# Substitutions in an antibody Fv modelled against PrtN

The binder covers a surface of the pyocin activator protein PrtN, from Rhodobacterales, made up of an N-terminal helix, the loop that follows it and nearby strand residues. All structures and binding effects here are computed from models, and none is measured.

Target: MDTTELLLKHYGFRPYIPLAEAGSLWGHTEKTMKDKIDSGEIRLPYFTSDGKQKSVKLVRVANIATILDQRSAEADREFAKLWS

Starting Fv: VH: EVKLHQSGAELVNPGASVKISCKAPGYTFTYNLIEWVKQRPGHGLEWIGEIYIDDGETNYNEKFKDKATFTADTSSNTAYMQLSSLTSDDSAVYYCAKSYPVYWGQGTTVTVSS VL: DIELTQSPSSMYASLGERVTITCKASQDIHKNLNWFQQKPGKSPKTLIYHASFLMDGVPSRFSGSGSGQDYSLIISSLEFEDMGIYYCLQIDDTPWTFGGGTKLELK

Folding the sequences together gives this model.
């Protein structure tokens, strides 16, 4: 199953969601998500719809899917090394 | 299945106002976003704007900002669109839809008498 | 505003024929494109979301493809029930905009 397809169904077919909502996948608040993105720990670009810093921060669902797929692929490779 | 139920057809006089309702199901996704769409023969489909039922936030297509006003009733999970200063150009089928829009209501026909 | 150009505006096709409808956007819309069908006197029915994902309950003869500015809806083998008007819709940037529609008629 395509991860973008799964996440779009989960998020009600919204292609962009608030950063606060996306943070639940990491168990993080919006603040924690922002801090980790700004530090480079999470490679998930966020933006505002009007470019203002005080506006709601948005992320693309397809980018979330890419991160999850990359992390899953890394985990699969590590598992195969340890248990092969 | 997500089902949206719209209020019935309206026959109205020029210059009047009309209010269309759109009731969403009791259980929904994380946000209840309702889109409003106008359909006329020869003019295709036009997005009027959207409202989040949960907090009342709205986003209007600039073309319709002086024509349409959105409100919502969170307790009944119902969105409303009021059309003001009606003219014959406002005669159309109006749809509410949910989820960008993926799920569509049955449509409400508004006829402005000529 | 993002313009969507659908082609053709209308067409005739036979049962069992492969049908292709195209939608060209005036800019990259990142696969944020939906396809829906509307039969006369009926409300729209969404077929495809995010350019290529099939809505639940939609027959597998429907498929979508594309990226960037160029998108297609394909019906692999036309059925009688597929008659109607097909629209693309972009949800990449507001205002959301629709293609002009493609009327599909059976020979």
């Amino acid at each position: 199953m395509d991860t973008t397809e799964l996440l779009l169904k989960h998020y009600g077919f919204r292609p962009y969601i608030p950063l606060a909502e996306a943070g639940s996948l990491w168990g993080h608040t919006e603040k924690t998500m922002k801090d980790k993105i700004d530090s480079g720990e999470i490679r998930l670009p966020y933006f505002t719809s009007d470019g203002k810093q005080k506006s709601v921060k948005l992320v693309r669902v397809a980018n979330i899917a890419t991160i999850l797929d990359q992390r899953s692929a890394e985990a699969d490779r590590e598992f195969a090394k340890l248990w092969s | 299945e997500v089902k949206l139920h719209q209020s019935g057809a309206e026959l109205v006089n020029p210059g009047a106002s009309v209010k269309i309702s759109c009731k969403a199901p009791g259980y929904t996704f994380t946000y209840n976003l309702i889109e409003w769409v106008k359909q006329r023969p020869g003019h295709g489909l036009e997005w009027i704007g959207e409202i989040y039922i949960d907090d009342g936030e709205t986003n209007y297509n600039e073309k319709f900002k002086d024509k349409a006003t959105f409100t919502a009733d969170t307790s009944s999970n119902t969105a409303y669109m009021q059309l003001s200063s009606l003219t014959s150009d406002d005669s159309a089928v109006y749809y509410c839809a949910k989820s960008y829009p993926v799920y569509w209501g049955q449509g409400t026909t508004v006829t402005v008498s000529s | 505003d993002i313009e969507l150009t659908q082609s053709p505006s209308s067409m005739y096709a036979s049962l069992g024929e492969r049908v292709t409808i195209t939608c060209k956007a005036s800019q990259d819309i990142h696969k944020n494109l939906n396809w829906f069908q509307q039969k006369p006197g009926k409300s729209p029915k969404t077929l495809i979301y995010h350019a290529s994902f099939l809505m639940d309950g939609v027959p597998s003869r429907f498929s979508g493809s594309g990226s960037g500015q160029d998108y297609s809806l394909i019906i692999s083998s036309l059925e009688f029930e597929d008659m109607g008007i097909y629209y693309c819709l972009q949800i990449d940037d507001t205002p959301w905009t629709f293609g002009g529609g493609t009327k599909l008629e059976l020979k």

Heavy- and light-chain residues carry the prefixes H: and L:, while target residues have none. Numbering is sequential along each chain. Each round makes one substitution in the parent sequence, the best design up to that point.

## Around the target's F13–P15 loop

Round 1 substitutes Y to V at position H:31 in CDR-H1, where the tyrosine lies against R14 and E21. The prediction is essentially unchanged, and the parent sequence stays. Valine reaches only R14, suggesting that the E21 contact adds little.

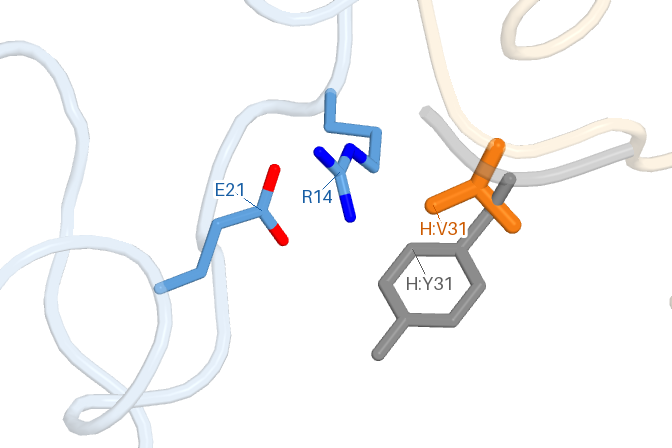
Y to V at H:31 beside R14 and E21, with the old side chain gray, the new one orange and target residues blue. These views use one predicted model apiece and draw its polar contacts as dashes; the text follows the consensus of the predictions, so the two can differ.

In CDR-L3, L:I91 rests on P15, and round 2 changes it from I to N. A large predicted loss follows, and the isoleucine stays. The variant cannot be placed reliably, but a polar amide is plausibly a poor partner for the nonpolar proline ring.

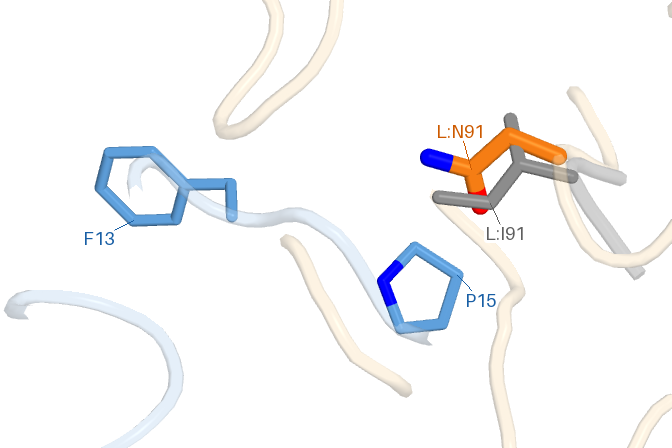
I to N at L:91, overlaid on the earlier pose, with F13 and P15.

Round 3 substitutes Y to V at position H:103, a CDR-H3 residue that contacts F13. The variant comes out far behind in the prediction and is dropped. Its binding mode is uncertain, though valine may be too short to replace the ring against F13.

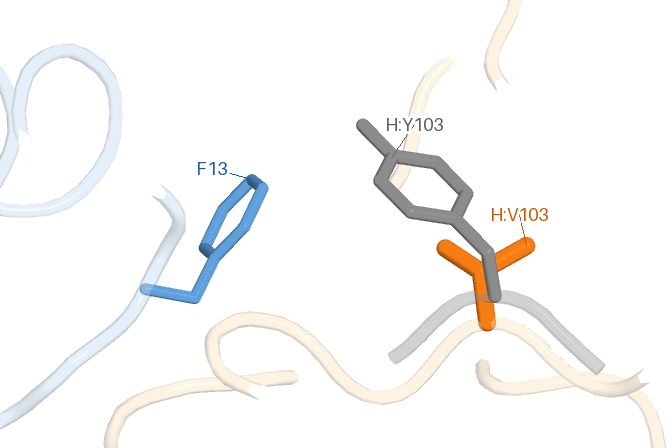
Y to V at H:103, overlaid on the earlier pose, with F13.

## The helix face and the heavy-chain loops

L:F53 in CDR-L2 spans D2, T4, E5 and L8 at the start of the target's helix. Round 4 changes it from F to L, giving a predicted loss, so phenylalanine remains. No dependable pose emerges, but the result suggests that hydrophobicity alone is insufficient here.

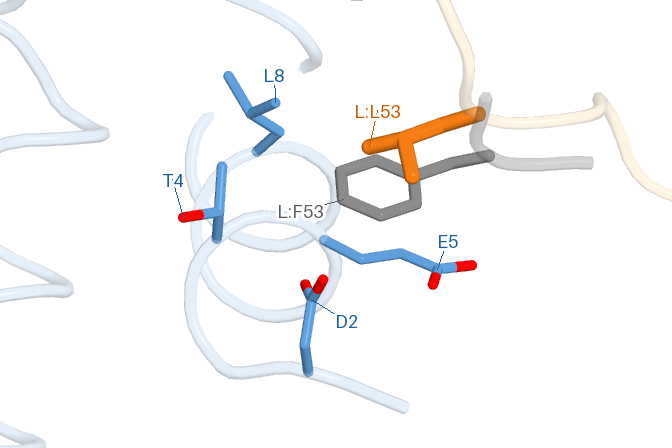
F to L at L:53, with D2, T4, E5 and L8.

Round 5 substitutes P to F at position H:101 in CDR-H3, where the proline has no consistent target contact. The variant comes out ahead in the prediction and becomes the parent sequence. Phenylalanine makes no consistent contact either, and H:S99 loses its packing against F13. The contacts do not explain the gain, which might reflect a change in loop shape.

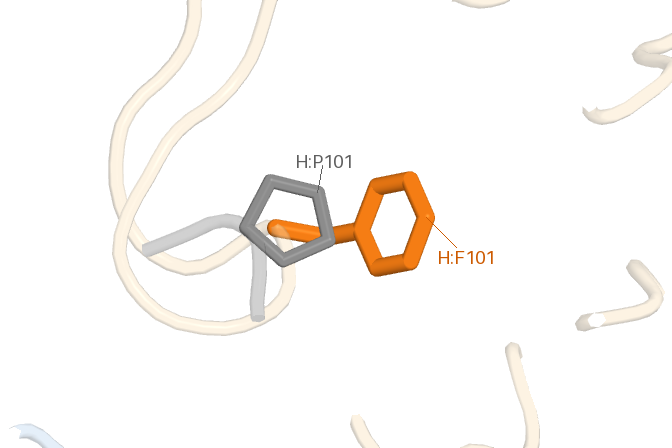
P to F at H:101, with no target residue near enough to draw.

Round 6 substitutes F to I at position L:53, replacing the ring that covers D2, T4, E5 and L8. The result is a predicted loss, and the substitution is discarded. Isoleucine touches only E5, probably because its branched side chain cannot spread across the helix surface as a flat ring does.

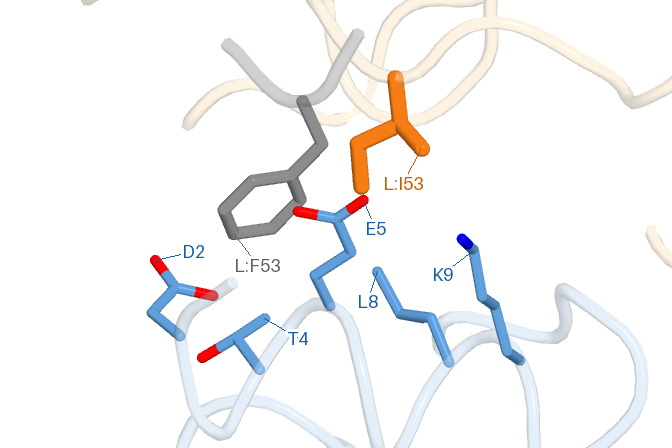
F to I at L:53, with D2, T4, E5, L8 and K9.

H:T30 in CDR-H1 only grazes R14 and E21, and round 7 changes it from T to S. The prediction holds level, so the parent sequence stands. Serine has no persistent contact, while H:S99 meets F13 again. The threonine methyl group appears dispensable.

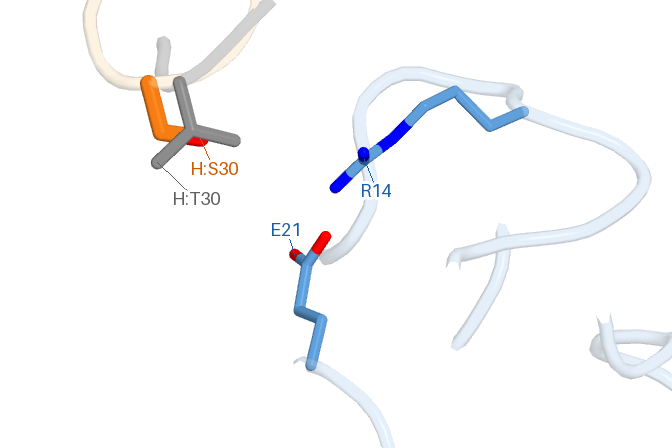
T to S at H:30, with R14 and E21.

Round 8 substitutes D to E at position L:56 in CDR-L2, where aspartate forms a salt bridge with K9. There is neither a predicted gain nor a loss, and aspartate stays. The longer glutamate keeps the charge but holds no stable contact, implying that this bridge contributes little.

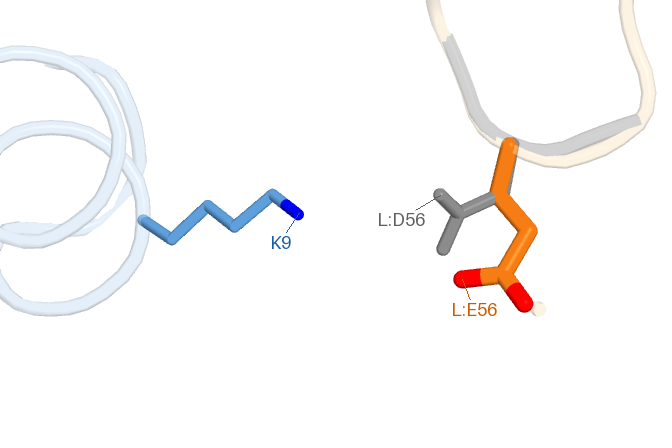
D to E at L:56, with K9.

Round 9 substitutes Y to D at position H:52, a CDR-H2 residue without a consistent target contact. This yields a predicted gain and is carried forward alongside H:F101. Aspartate also lacks a lasting contact, although H:S99 regains its packing against F13. That contact returned in round 7 without benefit, so the cause of the gain remains unclear.

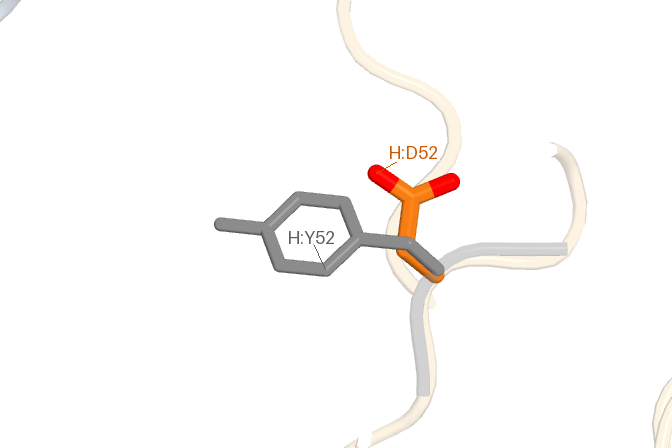
Y to D at H:52, with no target residue near enough to draw.

## The light chain beside L8

L:H50 in CDR-L2 sits against T4 and L8, and round 10 changes it from H to L. The predicted loss is large, and histidine is retained. Leucine touches L8 and P15 but not T4. Elsewhere, L:H30 trades its packing on R60 for a backbone hydrogen bond, L:N32 hydrogen-bonds to Y16, the L:D92 salt bridge to R60 in the current parent sequence breaks, and L:D56 approaches the like-charged E5. Removing the ring seems to shift the light chain unfavorably.

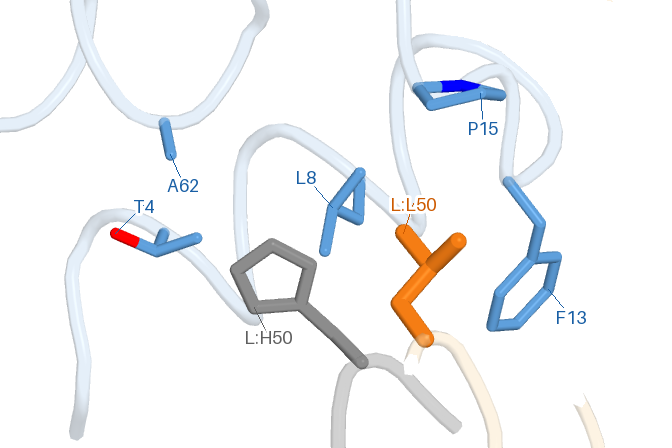
H to L at L:50, with T4, L8, F13, P15 and A62.

Round 11 substitutes Y to D at position L:49, a framework residue lying against L8 and F13. The variant falls far behind in the prediction and is set aside. It has no reliable pose, but a short, charged side chain would be expected to suit these two hydrophobic residues poorly.

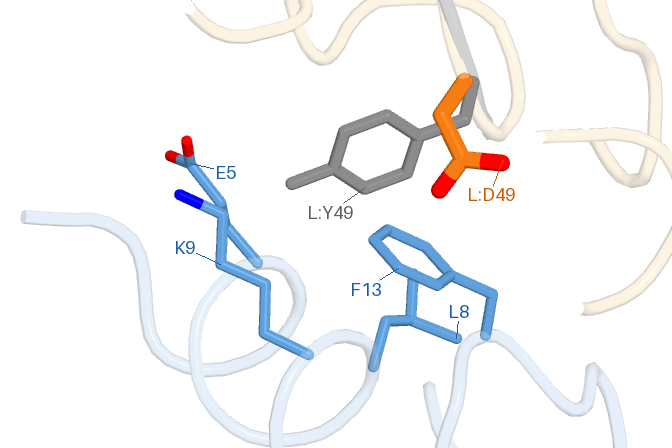
Y to D at L:49, overlaid on the earlier pose, with E5, L8, K9 and F13.

## Aromatic positions across both chains

H:Y100 in CDR-H3 lies along R14 and P15, and round 12 changes it from Y to F. The two designs are about even in the prediction, so tyrosine stays. Phenylalanine preserves both contacts, suggesting that the hydroxyl is unnecessary.

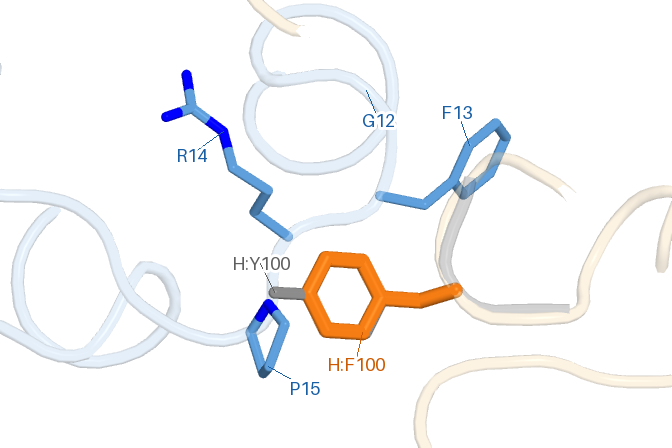
Y to F at H:100, with G12, F13, R14 and P15.

Round 13 substitutes W to Y at position L:96 in CDR-L3, where tryptophan just brushes Y16. The prediction scarcely moves, and the parent sequence is kept. Tyrosine makes the same marginal contact, so either ring seems adequate.

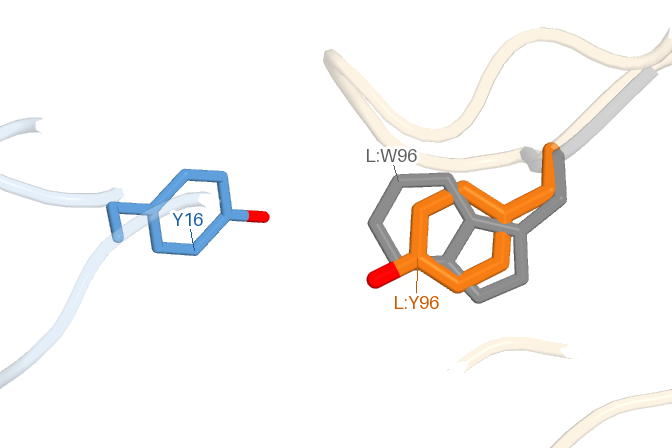
W to Y at L:96, with Y16.

Round 14 substitutes F to T at position L:53, over D2, T4, E5 and L8. A large predicted loss leaves phenylalanine in place. Like isoleucine, threonine reaches only E5, and its smaller, more polar side chain may account for the steeper fall.

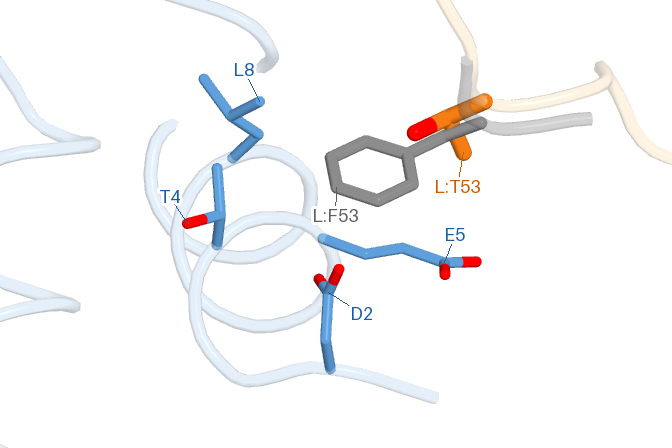
F to T at L:53, with D2, T4, E5 and L8.

Round 15 substitutes Y to I at position H:100, the partner of R14 and P15. The variant comes out behind in the prediction and is not kept. Isoleucine retains R14 but misses P15. L:N32 and L:D92 gain hydrogen bonds to Y16, while the H:S99 packing on F13 and the L:D92 bridge to R60 disappear. Since phenylalanine is tolerated, an aromatic face against the proline is probably what matters.

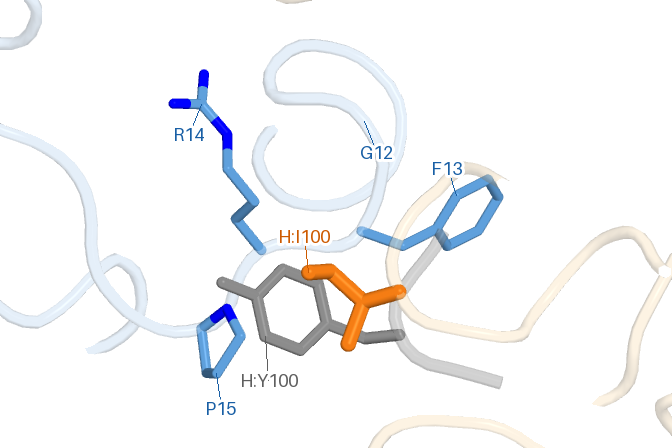
Y to I at H:100, with G12, F13, R14 and P15.

Round 16 substitutes H to Q at position L:50, against T4 and L8. Histidine is kept after a predicted loss, milder than that with leucine. Glutamine touches only L8, L:N32 gains a hydrogen bond to Y16, and L:D92 loses its bridge to R60. Both replacements give up T4 and that bridge, suggesting that histidine's shape helps seat the light chain and that polarity only partly compensates.

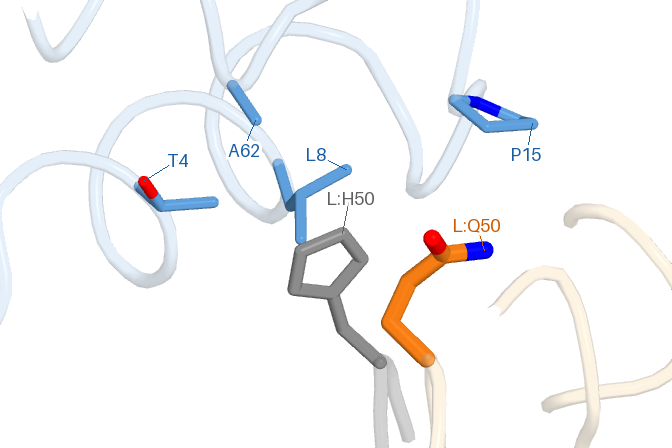
H to Q at L:50, with T4, L8, P15 and A62.

In CDR-L1, L:H30 leans on R60, and round 17 changes it from H to Y. The predicted effect is neutral, and the parent sequence stands. Tyrosine keeps the contact, consistent with either flat ring lying against arginine.

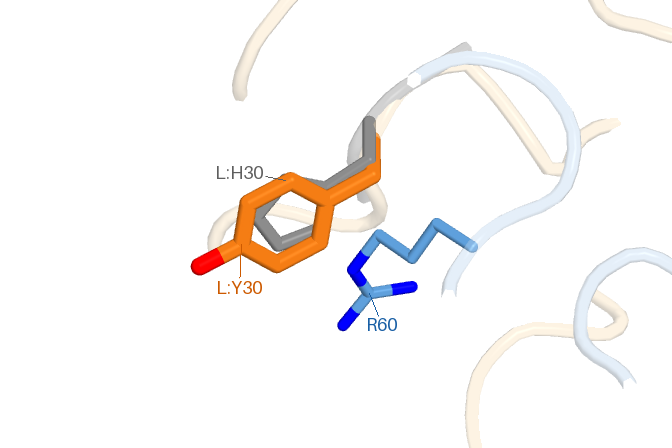
H to Y at L:30, with R60.

Round 18 substitutes F to Y at position L:53, again over D2, T4, E5 and L8. The variant draws level in the prediction and is not adopted. Tyrosine preserves the whole patch and adds a hydrogen bond to D2. The ring appears to do the work, with the new bond perhaps only replacing one to water.

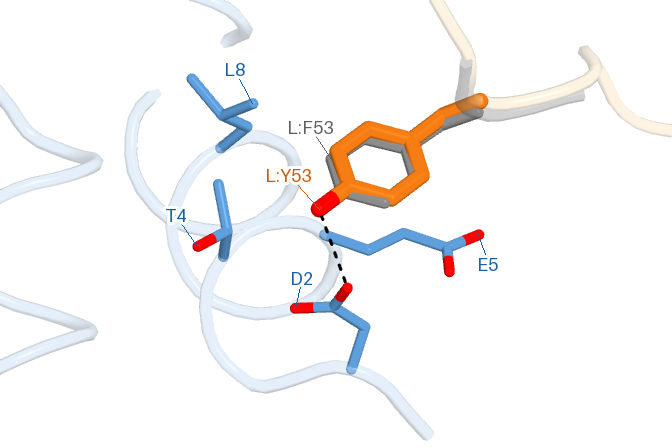
F to Y at L:53, with D2, T4, E5 and L8.

## The resulting interface

The best design carries P to F at position H:101 and Y to D at position H:52. It comes out far ahead of the start in the prediction, and its modelled interface is moderately confident.

Final Fv: VH: EVKLHQSGAELVNPGASVKISCKAPGYTFTYNLIEWVKQRPGHGLEWIGEIDIDDGETNYNEKFKDKATFTADTSSNTAYMQLSSLTSDDSAVYYCAKSYFVYWGQGTTVTVSS VL: DIELTQSPSSMYASLGERVTITCKASQDIHKNLNWFQQKPGKSPKTLIYHASFLMDGVPSRFSGSGSGQDYSLIISSLEFEDMGIYYCLQIDDTPWTFGGGTKLELK

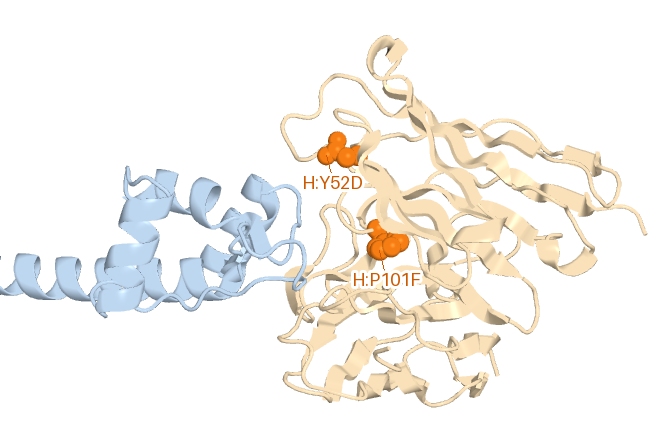
The final complex, with the target pale blue, the binder pale orange and the side chains that differ from the start as orange spheres.

The predictions favor close, largely aromatic packing over the target's helix and F13–P15 loop. On the helix, they favor phenylalanine or tyrosine at L:53 and histidine at L:50, with L:Y49 spanning L8 and F13. On the loop, they favor H:Y103 against F13, an aromatic ring at H:100 along R14 and P15, and nonpolar L:I91 against P15. H:F101 and H:D52 are also favored, though no direct contact explains either.

H:30, H:31, L:30, L:56 and L:96 tolerate the substitutions tried, and an added hydrogen bond to D2 brings no predicted gain. The changes to avoid, according to the models, are non-aromatic replacements for the rings at L:49, L:50, L:53, H:100 and H:103, and a polar amide at L:91.